The target is the small subunit of assimilatory nitrite reductase (NAD(P)H) from Chloroflexota.

Target sequence: MTVAKVALPSPCNARQYIIHDSSRYATICTMARDIVRVAAYHDIPPGRMIYVEIDGLPIALANVAGVIYAFSDSCRHEGGPLSSGVLIGETVTCPWHGWTYNVRTGKAIVPPVGIRIPTYETRIEGNDVFVVLDWPD

Starting nanobody, numbered sequentially along the chain: QVQLVESGGGLVQAGGSLRLSCGASGTISRIYEMGWYRQASGKQRELVASIRSSGRIDYADSVKGRFTISRDNAKNTVYLQMNSLKPEDTAVYYCKAVSTSWGDLSAYWGQGTQVTVSS

Predicted structure:
């Protein structure tokens, strides 16, 4: 059984029942998942970050050795803009008070307090960068 | 943290109209989505209509052209105008809001309001 992946720009969520043997399979499109083109891939060179928004959500995109990571741009400390900070390897440092996070997992590194920032799945198709948002049910 | 209160449900004859309201209160940072879901007896909850802070609106196919969602951002309130009601619209209607909690997007739900459409 394969959960059908929604092709862009046709968002379809994970509540699918895949019925593929002559009986009808209903792909039930609930509004839990958006797949949004947010940038051109070449606009984010390795080691760089940019700011984007999806429906007002502030999102940073970071290129780490060719891989695009997406995470909340809002530092958990006081909301500092992480995309304006420092990216070294997989570590982003907030420009306001130096809180640091792993961009892959979102976990705070300094201070190591069990706090994380949201991270989002990315997809690269050609020169297009997409962010996958799963809106909570 | 976020509390949602629905109003406007009731009993109405087929072909009639109702207007639902849902106000959000509590500790609210920013609401990114508000919307309406419904659950008929014995069925799964389904999306009716939603509106995002960007202005994006989505409707279930079964209500397109009959229902209209709108919002008042200043009051954190969403409305559902339901016209040309049919018996199959009978359900408990739930308000949903999506906001941040501990840095993550979280959904908040109202207690629901009954809409009954008699034939």

All structures here are computed, so every effect on binding is a prediction rather than a measurement.

If the binder carried Y32T, S54Y and S106D, would its predicted binding get stronger?

Result: No, it would weaken. In the starting binder, Y32 in CDR1 rests against the target's G56, L57 and W135, S54 in CDR2 hydrogen-bonds to target D55, and S106 in CDR3 grazes target P136. The variant cannot be placed reliably, so blaming the lost ring or hydrogen bond is only a guess.

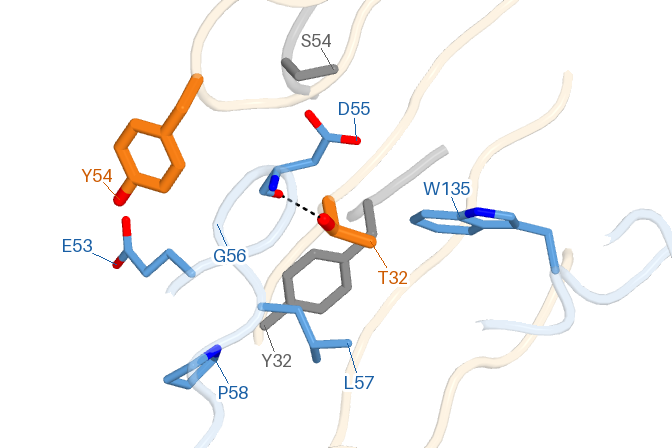
Y32T and S54Y near target D55, L57 and W135, with old side chains gray, new ones orange and target residues blue. Only one of the repeated predictions is pictured each time, with dashes for its possible hydrogen bonds; some don't hold up in repeat predictions, and the text doesn't count them.

Is modeled binding better after R52Y and G103W, or not?

Result: It's far worse. The binder's R52 forms salt bridges with target D34 and D55, which uncharged tyrosine cannot do. Binder G103 only brushes target R76 and P118, but tryptophan may be too bulky there. No dependable complex emerges to separate these possibilities.

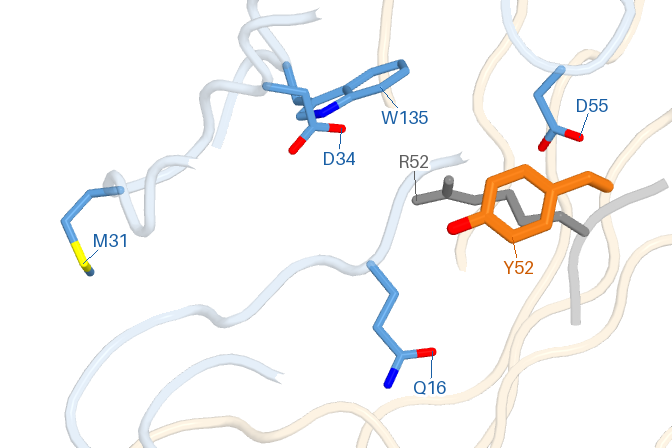
R52Y near target D34, D55 and W135.

Is the Y32I, W102Y variant predicted to be the better binder?

Result: Yes, predicted better, and it becomes the current lead. The smaller I32 keeps contact with target W135 while leaving G56 and L57. In CDR3, Y102 trades a backbone hydrogen bond to target R76 for one to S72, and lies against S74, C75, R76 and G79. The binder shifts, and its G103 backbone gains a hydrogen bond to target Y120. The pair may help the loop settle.

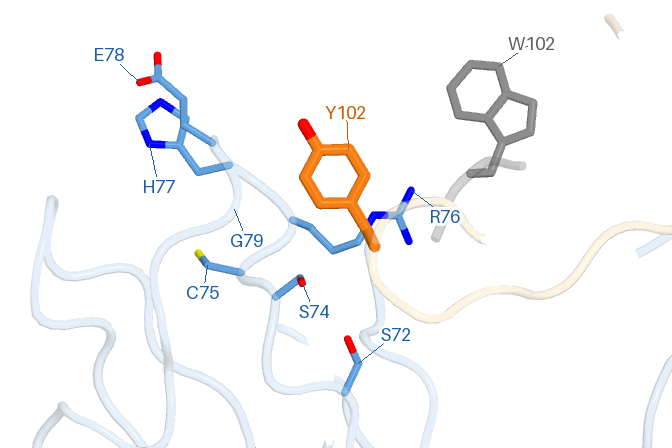
W102Y near target S72, C75 and R76, with the old binder overlaid on the new pose.

Do I32Y, R56S and S106G hurt predicted binding?

Result: Yes, badly. In the current lead, I32 sits against target W135, while R56 and S106 merely skim target D34 and P136. The variant has no trustworthy placement. A bulkier residue at 32 or a floppier CDR3 could contribute, but the contacts cannot tell us.

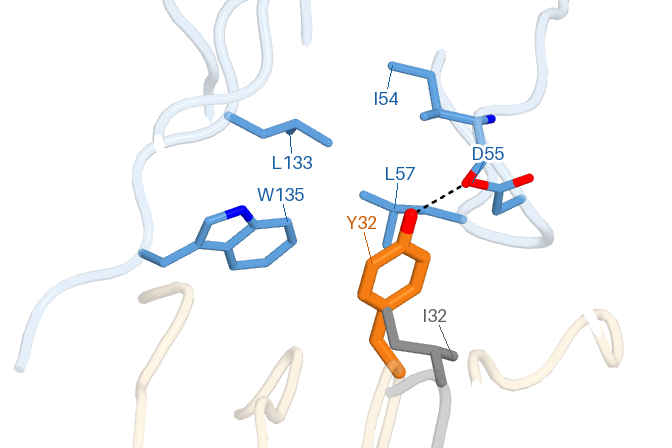
I32Y near target L57, L133 and W135.

Are I32V, D104N and L105P predicted to be deleterious to binding?

Result: Yes, strongly deleterious. The binder's I32 and L105 both touch target W135, with L105 also reaching P136, and binder D104 meets target P118. The new arrangement is uncertain. Valine shortens one hydrophobic side chain and proline constrains the CDR3 backbone, so together they may loosen the fit around W135.

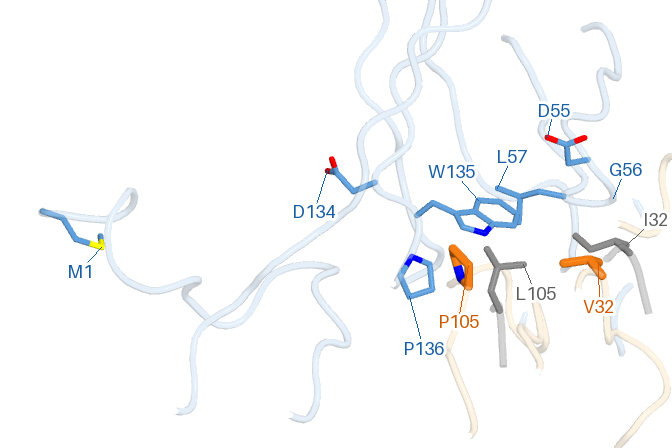
L105P and I32V near target L57, W135 and P136.

Should we expect the I32Y, V98L, Y102G variant to keep, gain or lose binding?

Result: It is likely to lose a great deal. The binder's I32 and V98 both lean on target W135, and enlarging both could crowd it. Glycine also removes the Y102 ring from beside target S74 to R76. Without a reliable model of the complex, no single mutation can be blamed.

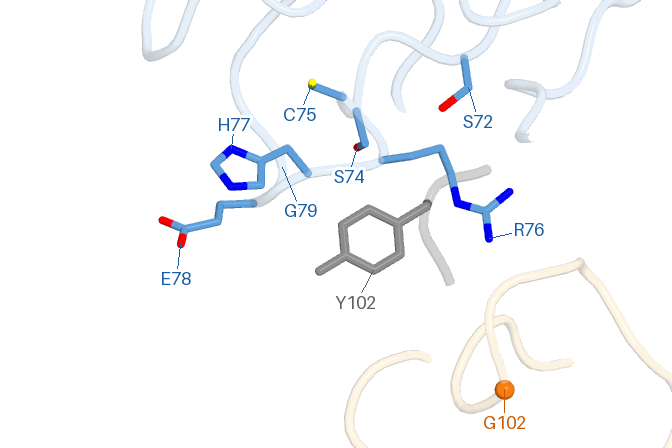
Y102G near target S72, C75 and R76, with the variant overlaid on the earlier design's pose.

If the binder carried G103A and A107D, would its modeled binding get stronger?

Result: No, it would weaken sharply. The backbone of binder G103 hydrogen-bonds to target Y120, and A107 nestles against target P136 and D137. The variant finds no convincing position. Alanine may disturb a backbone shape that glycine allows, and the new aspartate may repel D137.

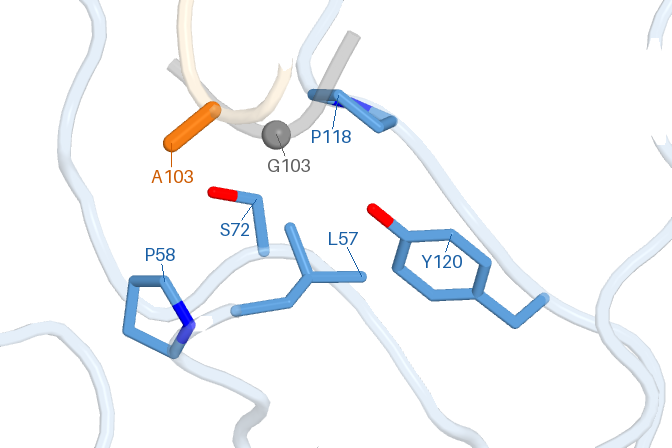
G103A near target S72, P118 and Y120.

Is predicted binding better after I32Y and Y102G, or not?

Result: It's worse. Binder Y32 adds target G56, L57 and P58 to the W135 contact, but G102 gives up the tyrosine's contacts and scarcely reaches target R76. The binder moves, losing the hydrogen bond from G103 to target Y120 and bringing R52 near the target's similarly charged R15. The extra contact at 32 apparently cannot offset these costs.

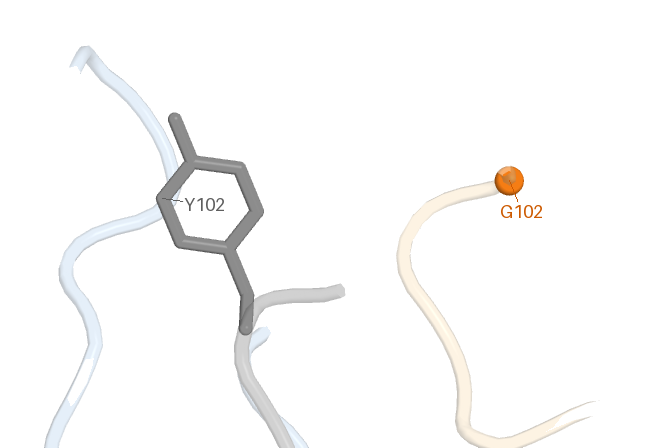
Y102G, with the old binder overlaid on the new pose and no target residue close enough to draw.

Is the D104M, A107R variant predicted to be the better binder?

Result: No, predicted comparable, so the current lead stays. Binder M104 keeps target P118 and adds R76. Binder R107 keeps target P136 and D137, reaches Y17, and hydrogen-bonds to T30 and the D137 backbone. The binder shifts and gains hydrogen bonds through CDR1, but V98 leaves target W135 and Y102 leaves target S74. Gains and losses seem to cancel.

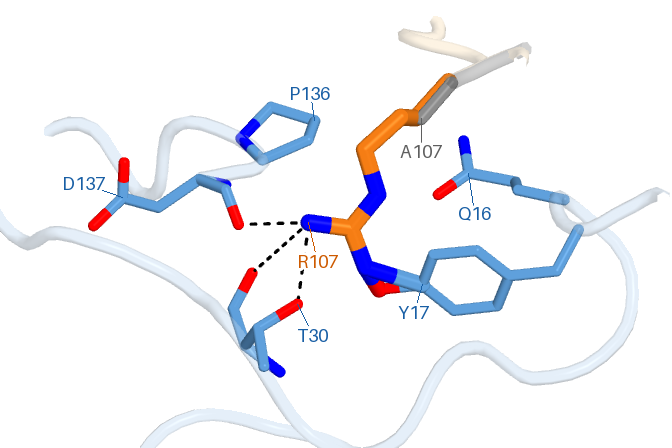
A107R near target Y17, T30 and D137, with the old binder overlaid on the new pose.

Do E33L and L105F hurt modeled binding?

Result: No, they help, and both are carried forward. Binder L33 keeps the glutamate's contact with target W135 and adds M31. F105 extends the leucine's reach from target W135 and P136 to L57, Y120 and L133. Trading a charge for a hydrophobic side chain and adding a broad ring plausibly suit this nonpolar patch. As the binder adjusts, its R56 takes over from R52 in the salt bridge to target D55.

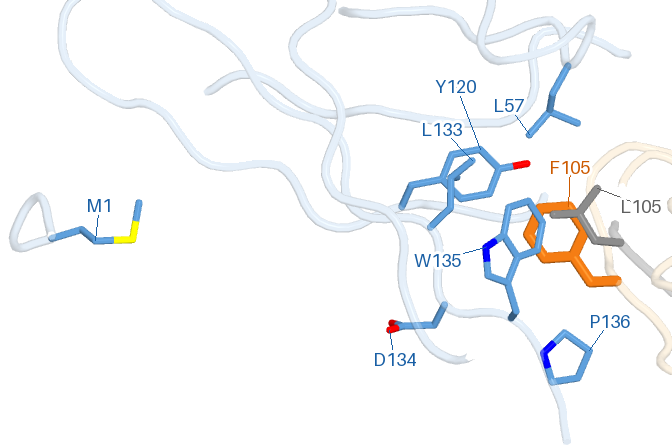
L105F near target L57, Y120, L133 and W135.

Are L33D, S54Y and Y102E expected to be deleterious to binding?

Result: Yes, severely. Binder D33 loses hold of target M31 and W135, and Y54 touches target D55 without the serine's hydrogen bond. E102 exchanges the tyrosine's contacts for a salt bridge with target R76, while the bonds around D55 reshuffle. The new ion pairs probably cannot repay the lost hydrophobic contact and hydrogen bonding.

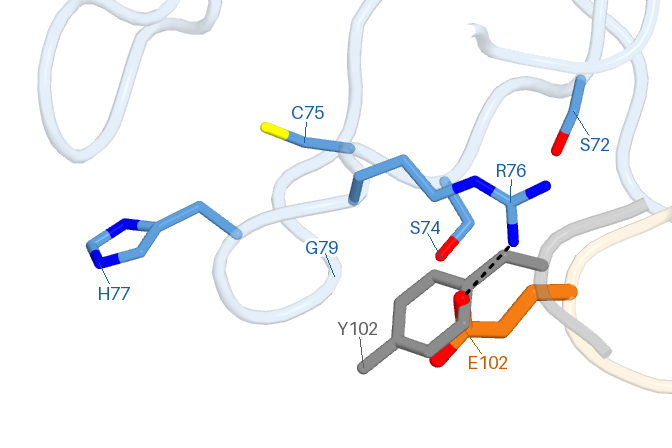
Y102E near target S72, C75 and R76.

Is the I32Y, F105L variant expected to keep, gain or lose binding?

Result: It is likely to lose binding, by a wide margin. Binder Y32 adds target L57 alongside W135, but L105 no longer reaches target Y120 or L133. The binder also shifts, breaking the R56 salt bridge to target D55 and moving the Y102 backbone bond from target S72 to R76. A poorer fit at either mutated position could be responsible.

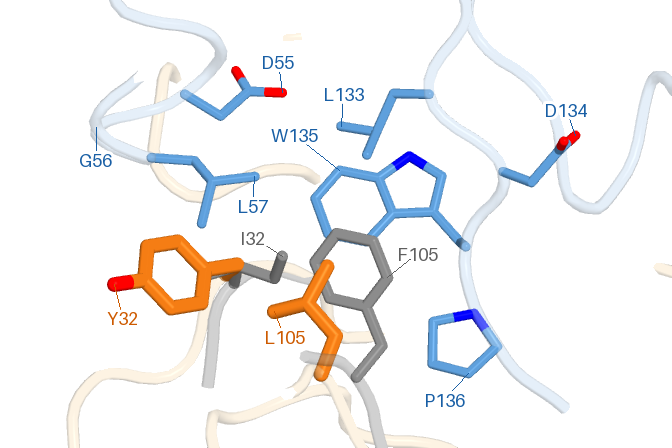
F105L and I32Y near target L57, L133 and W135.

If the binder carried L33E, F105L and S106R, would its predicted binding get stronger?

Result: No, it would weaken. This design undoes the two latest accepted mutations: binder E33 loses target M31, and L105 loses target Y120 and L133. R106, like the serine, only grazes target P136. Reduced hydrophobic contact is the likeliest explanation.

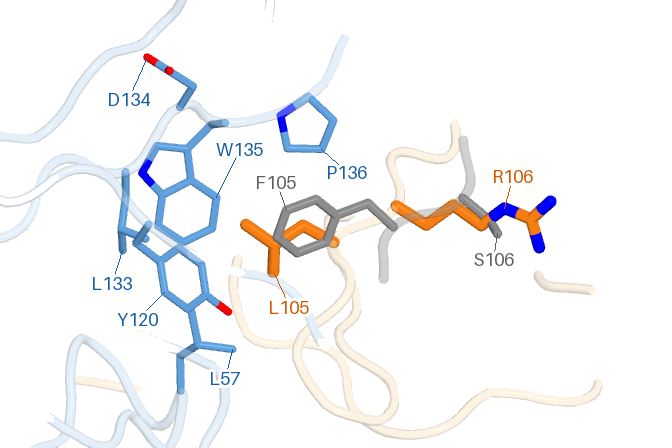
F105L and S106R near target Y120, L133 and P136.

Is modeled binding better after R56A, S101Y and Y102G, or not?

Result: Better, yes, and this design becomes the current lead. Binder A56 gives up salt bridges to target D34 and D55, and position 101 has no lasting contact before or after. G102 swaps the tyrosine's contacts for a backbone hydrogen bond to target R76. In the shifted complex, binder R52 regains its salt bridge to target D55 and its contact with W135, and binder R30 hydrogen-bonds to the D55 backbone. That resettling may help, but the contacts do not clearly explain the gain.

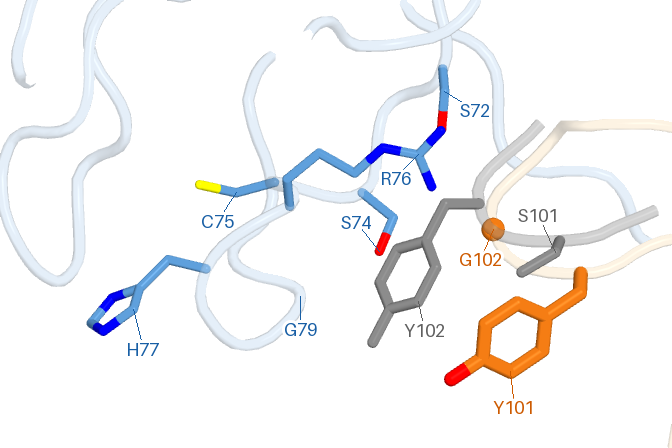
Y102G and S101Y near target S72, C75 and R76.

Is the F105M, S106R variant predicted to be the better binder?

Result: No, predicted worse. Like leucine, binder M105 touches target L57, W135 and P136 but misses Y120 and L133, and R106 again just brushes target P136. Binder R30 and G102 lose their hydrogen bonds, though S53 gains one to target D55. The pattern suggests that a flat ring fills the site at 105 better than a flexible chain.

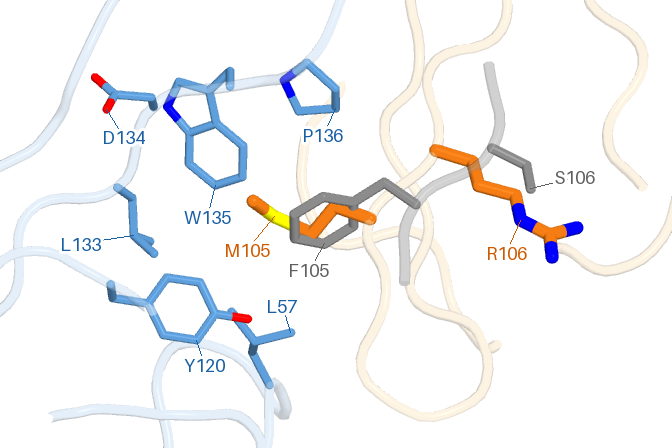
F105M and S106R near target L57, Y120, L133 and P136.

Do I32W and A56Y hurt predicted binding?

Result: Yes, a great deal. Binder W32 spreads beyond target D55 and W135 to I54, L57 and L133, while position 56 still makes no stable contact. The binder shifts, S54 loses its hydrogen bonds to target D55, and R52 no longer lies against that residue. The large ring may be levering CDR2 out of place.

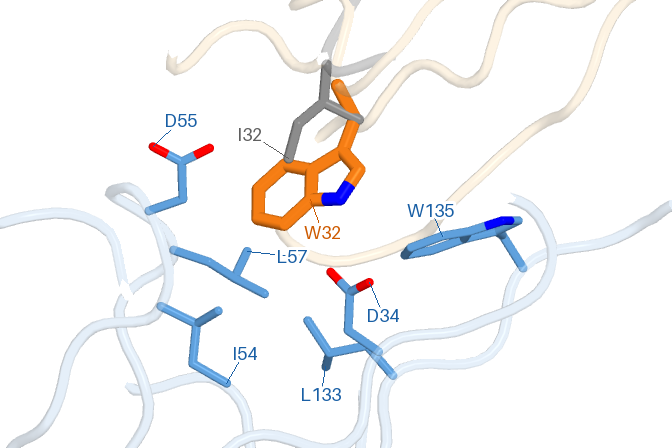
I32W near target I54, D55, L57 and W135, with the old binder overlaid on the new pose.

Are L33V, S53T and D104F predicted to be deleterious to binding?

Result: Yes, deleterious. Binder V33 still meets target W135, and T53, like the serine, only skims target D55. F104 lies against target R76 and P118 but forfeits the aspartate's salt bridge to R76. Binder G102 also loses its bond to R76, and R52 leaves target W135. The missing polar contacts are a plausible cause, though none of the mutations is tested alone.

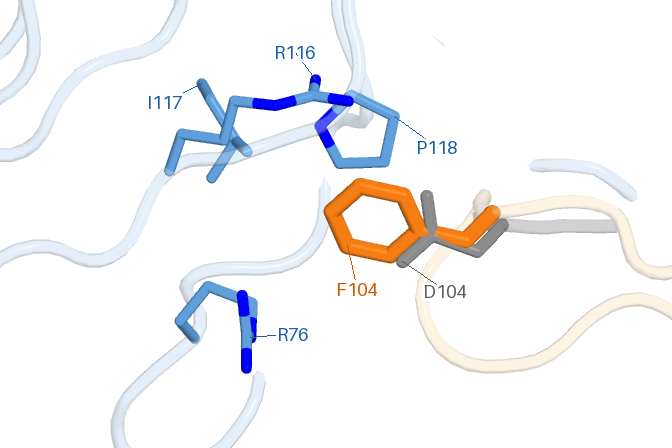
D104F near target R76 and P118.

The best design overall carries Y32I, E33L, R56A, S101Y, W102G and L105F. It is predicted to bind far better than the start, with a confidently modeled interface.

Final sequence: QVQLVESGGGLVQAGGSLRLSCGASGTISRIILMGWYRQASGKQRELVASIRSSGAIDYADSVKGRFTISRDNAKNTVYLQMNSLKPEDTAVYYCKAVSTYGGDFSAYWGQGTQVTVSS

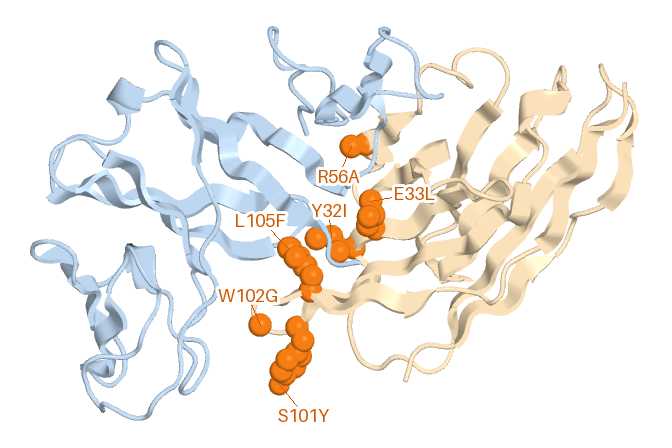
The final complex, with the target pale blue, the binder pale orange and side chains that differ from the start as orange spheres.

The predictions favor a binder that surrounds the target's W135 with hydrophobic side chains of moderate size: isoleucine at 32, leucine at 33 and valine at 98. Beside them, phenylalanine at 105 reaches target Y120 and L133, which leucine and methionine miss. Because the mutations come in groups, these individual preferences are inferences.

Around that core, the favored design has matching polar partners. Binder R52 pairs with the target's acidic D34 and D55, binder S54 hydrogen-bonds to D55, and binder D104 pairs with target R76. The backbones of binder G102 and G103 bond to target R76 and Y120. Glycine at 102 appears in both better and worse designs, so its value seems to depend on the rest of the binder.

The predictions argue against large aromatics at binder positions 32, 52 and 54, acidic residues at 33 or 107, replacing G103, and putting proline at 105. Extra contacts alone are a poor guide: what seems to count is covering the hydrophobic patch while leaving the surrounding hydrogen bonds and salt bridges within reach.